Client: The target is a ferredoxin from Cyanophyceae, with this sequence: MNSSPIRQVFVCQHLTCSKDGAAKVLATLQQQKIVNVSIKACGCLGLCGSGPIVVVFPDNVYYWHVTPKKALAIIETHLLGNVEIPSMMHPRLHPN

The starting nanobody, numbered sequentially like the target, is: EVQLVESGGGLVQAGGSLRLSCVASGISISHNAMAWYRQPPGNERDWVATIYRDNTFYADSVKGRFTVSRDNAKNTLYLQMNSLEPEDTATYYCWDHINRIWGQGTLVTVSS

Co-folded model of the target and the binder:
Amino acid sequence: MNSSPIRQVFVCQHLTCSKDGAAKVLATLQQQKIVNVSIKACGCLGLCGSGPIVVVFPDNVYYWHVTPKKALAIIETHLLGNVEIPSMMHPRLHPN
Amino acid sequence: EVQLVESGGGLVQAGGSLRLSCVASGISISHNAMAWYRQPPGNERDWVATIYRDNTFYADSVKGRFTVSRDNAKNTLYLQMNSLEPEDTATYYCWDHINRIWGQGTLVTVSS
């Protein structure tokens, strides 16, 4: 049985003309040791004005305007609690 | 109607290569997040790779061996799989993130 899923979390920062706090978000996520979860940086997704984006695979969830406080919510509710947070999802990547 | 049709699966020896195709109709893939997932026999569907705009993301288990790409003129998503291992044996699915549509899957069997 090969049923040990691994979550990969990417903190994506928009590098052009804005300071969106992605480094603080990444640091917040990386300070928590979560079993079977890896946390990495990614480059700009080209979604200007979205603030830091946090992407969770395999769940395929894109969060936007992520702050350190919201990063803690992602840890507690999504990564540890296994419940997605629809109110924080990027509207372009999660259209109704 | 949006449809995704995978092809290119088959039986391959360990160390070998395969290229999977996913032909999309009813939507342009160029501005969508498109992904490959795989379901090993008797197991859950796992994420393999995602392409969105100019970014690619890979599961750690396949990074360096698999390459996701697309051909916008053919509206086709590709997965180049190199250095295949028996644990890559699975049904591979194409995923359209925006429309929440799965393809029917293509079986890859890697023998040792």

Consultant: Every structure and outcome here comes from a computed prediction of the interface rather than from a lab measurement.

Client: The first trial puts tyrosine in place of the binder's Arg53, which sits in CDR2 near the target's like-charged Arg92. Does that make the predicted association less stable?

Consultant: Yes, it becomes less stable. The tyrosine rests on the target's Leu45, but the binder's Asp60 loses its hydrogen bonds to the target's Gln8. The ring may disturb the wider fit enough to outweigh removing a repulsion.

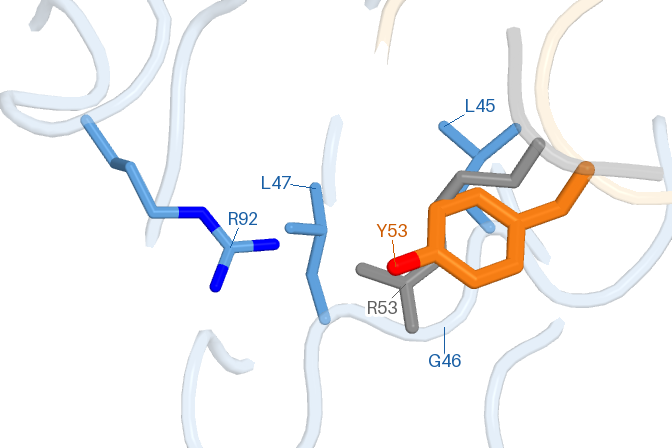
Tyrosine in place of Arg53 near the target's Leu45 and Arg92, with the old side chain gray, the new one orange and target residues blue. The close-ups each come from a single predicted structure, whose polar contacts are dashed; the description keeps to bonds found in a majority of the models.

Client: Is lysine in place of that same Arg53 harmful or helpful to the modelled complex?

Consultant: Neither; it is roughly neutral, so arginine stays. Lysine only grazes the target's Leu45, Gly46 and Leu47. Another long, flexible, positive side chain seems to serve about as well.

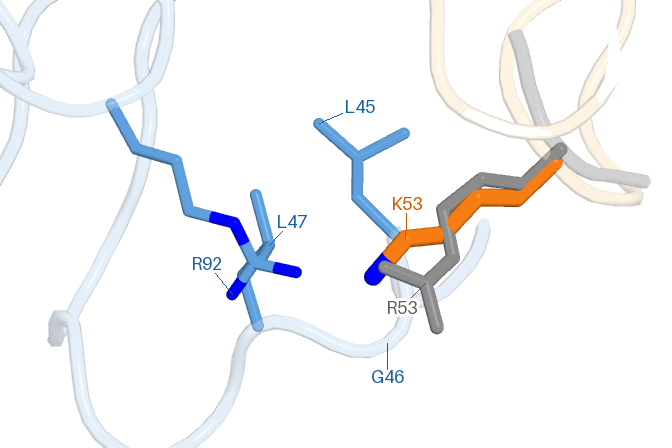
Lysine in place of Arg53, with the target's Leu45, Gly46, Leu47 and Arg92.

Client: The binder's Phe57, in CDR2, lies against the target's Phe10, Cys12, Cys42, Leu45 and its own Phe57. Does glutamine in its place give better predicted affinity?

Consultant: No, far poorer, and no reliable binding pose emerges. That patch is hydrophobic, and a polar amide probably cannot cover it as a ring does.

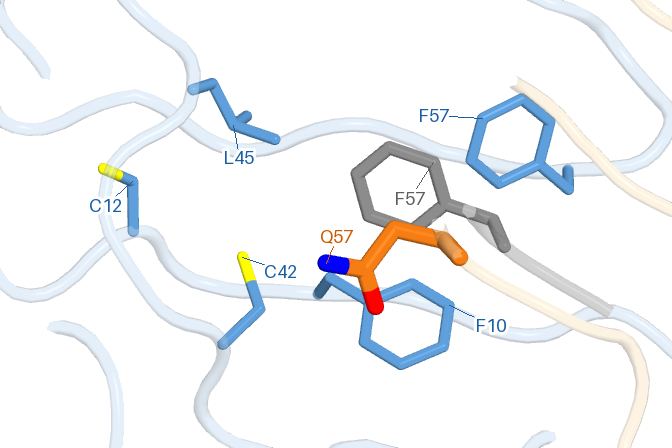
Glutamine in place of the binder's Phe57, with the target's Phe10, Cys12, Cys42, Leu45 and Phe57.

Client: The binder's Thr50, also in CDR2, touches the target's Phe57. Should I prioritize glutamate in its place?

Consultant: Yes, predicted binding rises, and this becomes the working design. Glutamate keeps that contact, leans on the target's Tyr62, and hydrogen-bonds to both Tyr62 and Asn60 there. Its length likely brings it to polar partners that threonine cannot reach.

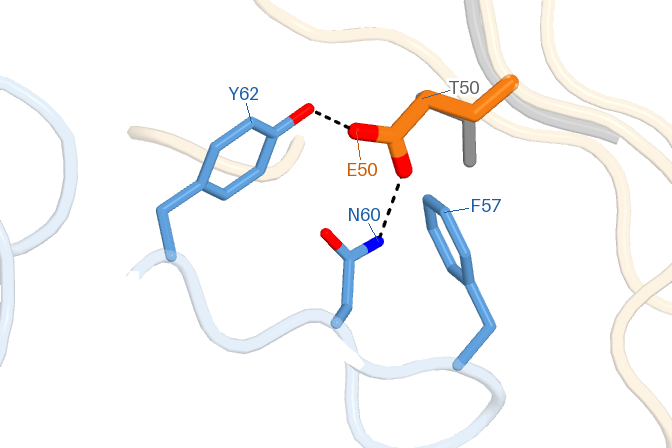
Glutamate in place of Thr50, with the target's Phe57, Asn60 and Tyr62.

Client: Next come histidine in place of the binder's Tyr58 and asparagine in place of its His97. Tyr58 makes a backbone hydrogen bond to the target's Gln8; His97, in CDR3, bonds to the target's Asn60 and Leu93 and touches Tyr62. Is predicted affinity left intact?

Consultant: It actually increases, and both substitutions join the working design. His58 merely brushes the target's Gln8 and Phe10, while Asn97 bonds to the side chain and backbone of the target's Asn60. The contacts shrink, so they don't explain the gain, and neither substitution can be credited alone.

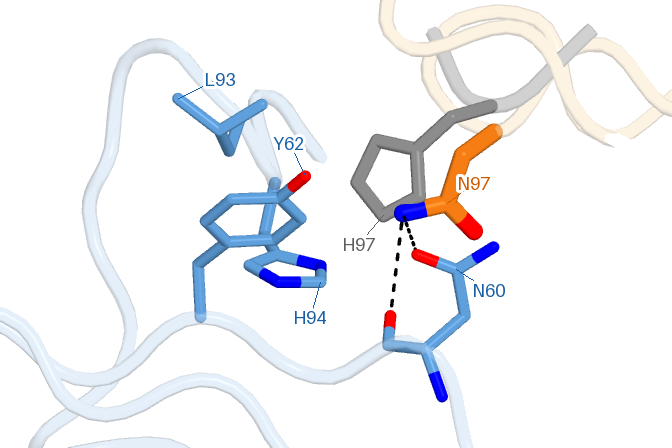
Asparagine in place of His97, with the target's Asn60, Tyr62, Leu93 and His94.

Client: The binder's Ala33, in CDR1, touches the target's Tyr62, and its Ile98, in CDR3, touches the target's Leu93 and Pro95. With threonine in place of Ala33 and valine in place of Ile98, is it a stronger binder in the prediction?

Consultant: No, equivalent, so neither is kept. Both new residues retain the old partners, suggesting some tolerance for modest size changes.

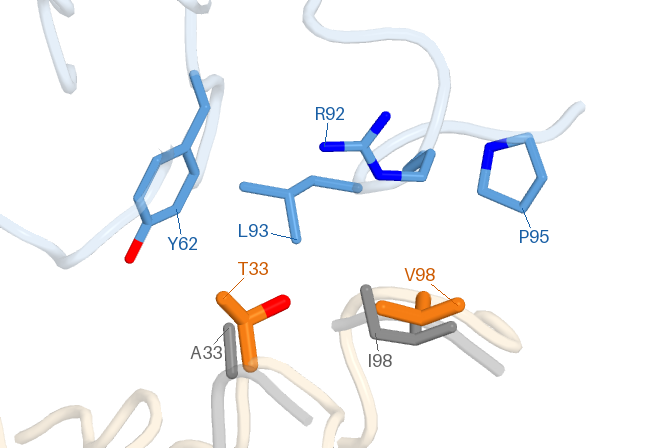
Threonine in place of Ala33 and valine in place of Ile98, with the target's Tyr62, Leu93 and Pro95.

Client: The binder's Tyr52, in CDR2, nestles against the target's Leu45, Leu47 and Leu93. Does histidine in its place make the predicted association less stable?

Consultant: Yes, much less stable. Histidine gains hydrogen bonds to the target's Tyr62 and Leu45 backbone but no longer reaches Leu93, and the binder's Tyr37 loses its bond to the target's Pro58. The leucines probably need a larger, more hydrophobic ring.

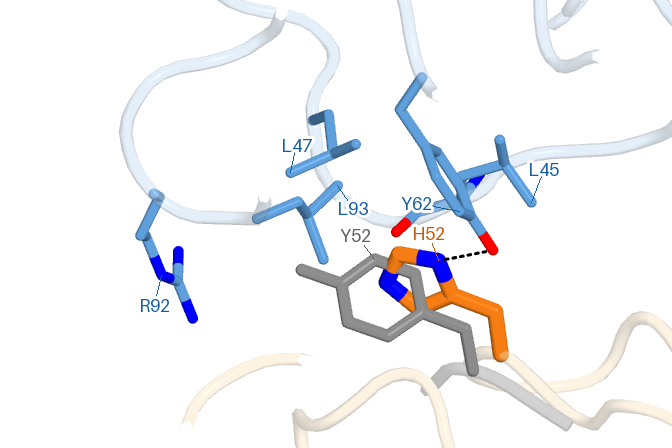
Histidine in place of Tyr52, with the target's Leu45, Leu47, Tyr62 and Leu93.

Client: The binder's Ala35 just reaches the target's Asn60, and its Arg53 is near the target's Arg92. Is lysine in place of Ala35, with serine in place of Arg53, harmful or helpful?

Consultant: Very harmful in the prediction, which finds no dependable pose. Lysine may crowd a spot sized for alanine, but either substitution could be responsible.

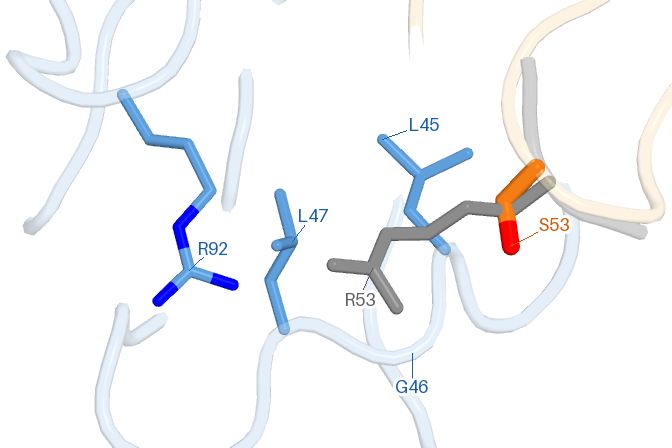
Serine in place of Arg53, laid onto the earlier pose, with the target's Leu45, Gly46, Leu47 and Arg92.

Client: Does glutamine in place of the binder's Tyr52, among the target's leucines, give better predicted affinity than the working design has?

Consultant: No, far poorer, with no convincing pose. A flexible amide presumably lacks the broad face that tyrosine offers those leucines.

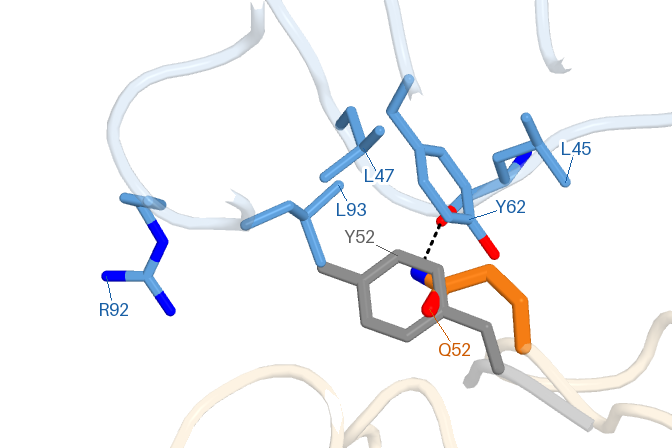
Glutamine in place of Tyr52, with the target's Leu45, Leu47, Tyr62 and Leu93.

Client: Should I prioritize aspartate in place of that Tyr52, together with arginine in place of the binder's Asn97, which bonds to the target's Asn60?

Consultant: No, predicted binding falls sharply, and the pose becomes uncertain. A charge among leucines is likely costly, and arginine may be too long to copy asparagine's bonds, though the effects can't be separated.

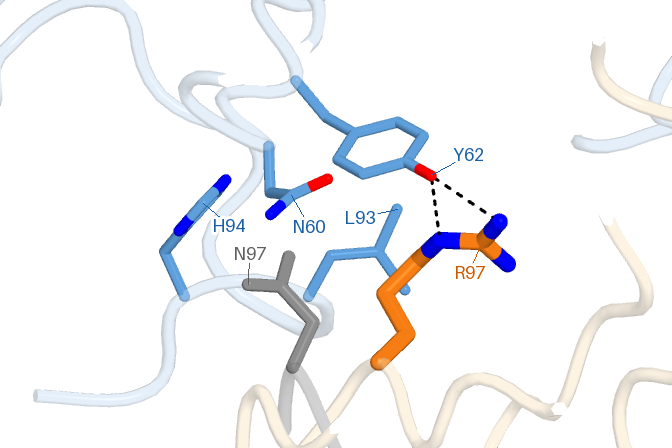
Arginine in place of Asn97, with the target's Asn60, Tyr62, Leu93 and His94.

Client: The binder's Glu50 bonds to the target's Asn60 and Tyr62, and its Arg53 neighbors the target's Arg92. Does threonine in place of Glu50, with histidine in place of Arg53, leave predicted affinity intact?

Consultant: No, it drops steeply. Thr50 touches only the target's Phe57, and His53 skims the target's Leu45. The lost hydrogen bonds are a plausible cause, but this pair alone cannot establish that.

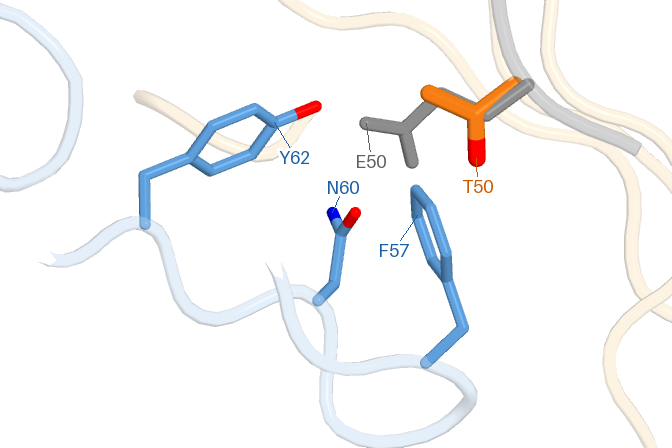
Threonine in place of Glu50, with the target's Phe57, Asn60 and Tyr62.

Client: With only threonine in place of Glu50, giving up those same bonding partners, is the variant predicted to bind more strongly than the working design?

Consultant: No, far more weakly, so this substitution suffices for a large loss. Beyond glutamate's own bonds, the binder's Tyr37 and Asn97 each lose a bond to the target's Asn60. Glutamate seems to hold a whole polar network together.

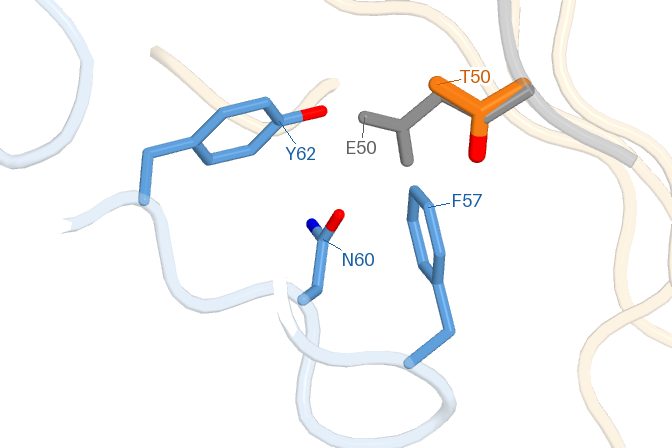
Threonine alone in place of Glu50, with the target's Phe57, Asn60 and Tyr62.

Client: The binder's Asn55, in CDR2, bonds to the backbone of the target's Cys44 and touches Leu45. Does histidine in its place make the predicted association less stable?

Consultant: No, stability is about the same, and asparagine stays. Histidine gives up the bond but lies against the target's Gly43 and Leu45, which may compensate.

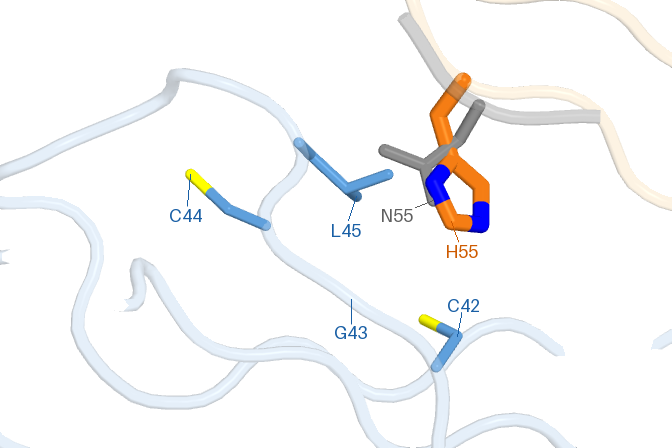
Histidine in place of Asn55, with the target's Cys42, Gly43, Cys44 and Leu45.

Client: Is tyrosine in place of that Asn55 harmful or helpful alongside valine in place of the binder's Trp95, a CDR3 residue in faint contact with the target's Asn60?

Consultant: Very harmful to the modelled complex. The pose shifts, Tyr55 touches only the target's Gly43, and Val95 finds no consistent partner. The binder's Tyr37 and Asn97 also lose bonds to the target's Asn60. Added bulk at one site or lost support at the other could explain it.

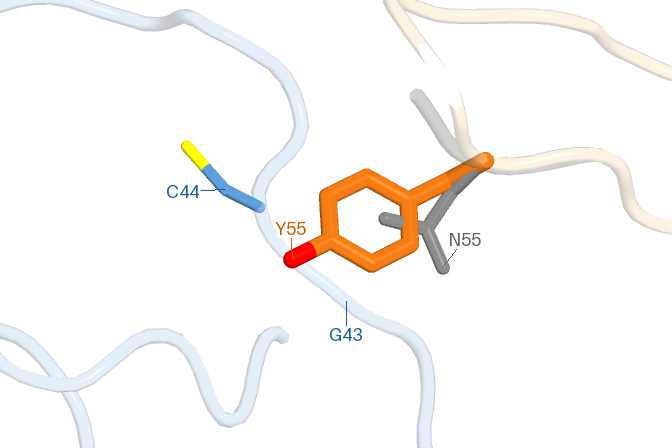
Tyrosine in place of Asn55, with the old binder laid onto the new pose, beside the target's Gly43 and Cys44.

Client: The binder's Glu50 and Asn97 both bond to the target's Asn60. Does tyrosine in place of each give better predicted affinity?

Consultant: No, far poorer, and no trustworthy pose remains. Two bulky rings probably cannot rebuild that polar network, though their separate effects are unknown.

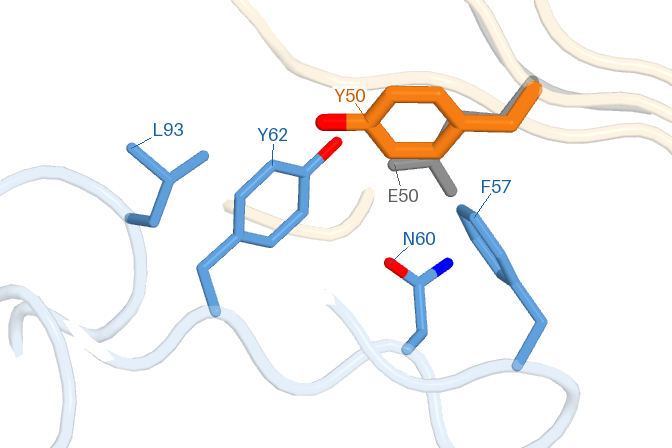
Tyrosine in place of Glu50, laid onto the earlier pose, with the target's Phe57, Asn60, Tyr62 and Leu93.

Client: Should I prioritize asparagine in place of the binder's Tyr52, against the target's three leucines?

Consultant: No, predicted binding falls greatly, without a settled pose. Asparagine is short and polar, so it likely leaves the leucines uncovered.

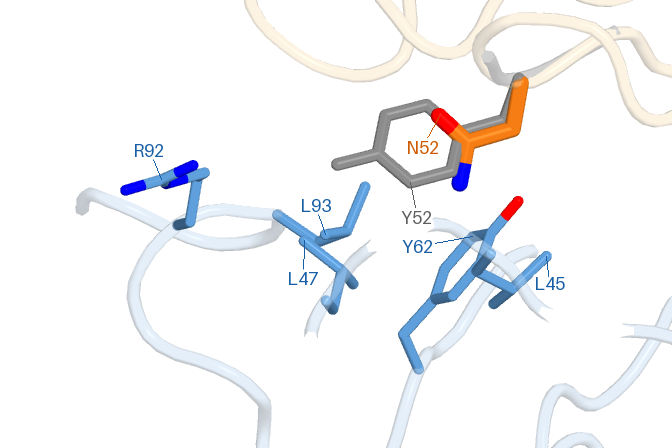
Asparagine in place of Tyr52, laid onto the earlier pose, with the target's Leu45, Leu47 and Leu93.

Client: In the working design, the binder's Phe57 covers the target's Phe10, Cys12, Cys42 and Phe57. Does proline in its place leave predicted affinity intact?

Consultant: No, it drops heavily, and the binder cannot be placed with confidence. Proline is nonpolar, but it is probably too small for the patch and may distort the backbone.

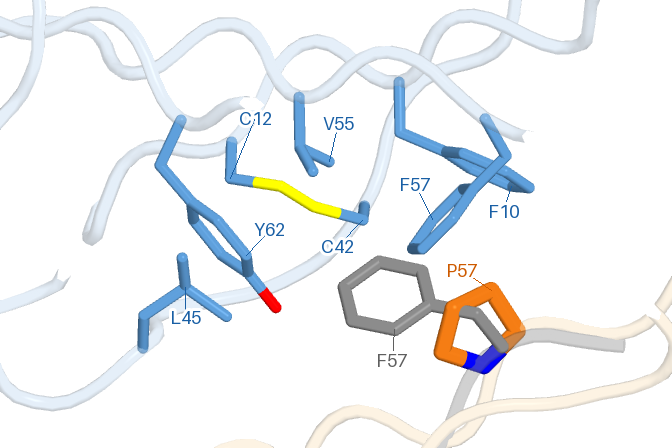
Proline in place of the binder's Phe57, laid onto the earlier pose, with the target's Phe10, Cys12, Cys42 and Phe57.

Client: Take glutamate in place of both the binder's Tyr52, on the target's leucines, and its Arg53, near the target's Arg92. Is that a stronger binder in the prediction?

Consultant: No, much weaker, with no credible pose. Any attraction to the target's Arg92 is probably outweighed by losing the ring, since every single substitution tried at Tyr52 also costs heavily.

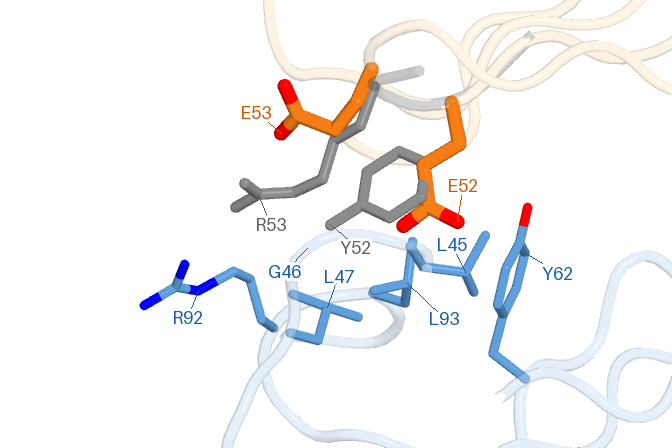
Glutamate in place of Tyr52 and Arg53, laid onto the earlier pose, with the target's Leu45, Leu47, Arg92 and Leu93.

Client: Does glutamate in place of the binder's Asn55, beside the target's Cys44 and Leu45, make the predicted association less stable?

Consultant: Yes, far less stable, and no clear pose is found. Histidine is tolerated here without the backbone bond, so the likelier problem is a negative charge against this uncharged loop.

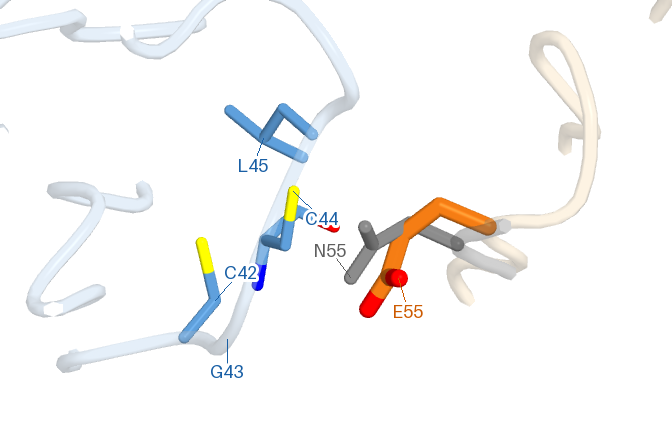
Glutamate in place of Asn55, with the target's Cys42, Gly43, Cys44 and Leu45.

Client: Which design is best overall?

Consultant: The one with glutamate in place of Thr50, histidine in place of Tyr58 and asparagine in place of His97. It has a confidently modelled interface and is predicted to bind far better than the start: EVQLVESGGGLVQAGGSLRLSCVASGISISHNAMAWYRQPPGNERDWVAEIYRDNTFHADSVKGRFTVSRDNAKNTLYLQMNSLEPEDTATYYCWDNINRIWGQGTLVTVSS

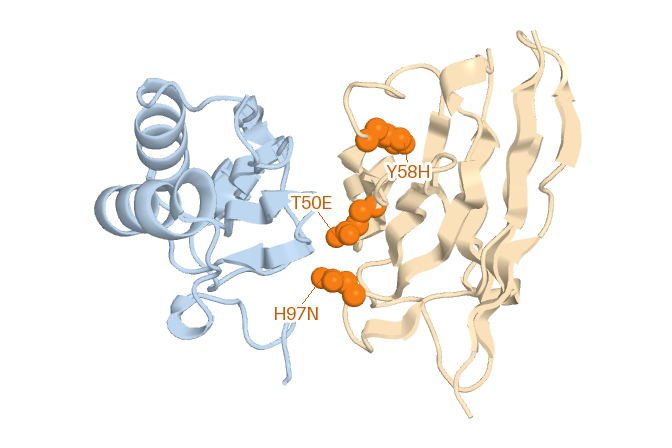
The whole final complex, with the target pale blue, the binder pale orange and side chains that differ from the start as orange spheres.

Client: What does this target want from a binder?

Consultant: The predictions favor two aromatic anchors: the binder's Phe57 on the patch around the target's Phe10 and Phe57, and its Tyr52 among the target's leucines. They also favor glutamate at binder position 50, bonding to the target's Asn60 and Tyr62, supported by the binder's Tyr37 and Asn97, though Asn97 is favored only as a pair with His58.

The binder's framework contributes too, with Trp47 against the target's Phe57 and Pro58, and Asp60 forming a salt bridge to the target's Lys40, but neither is varied here. On the binder, position 53 accepts arginine or lysine, 55 accepts asparagine or histidine, and 33 and 98 tolerate a modest paired change.

The predictions argue against smaller or more polar residues at either aromatic anchor, threonine at 50, tyrosine at 53 and glutamate at 55.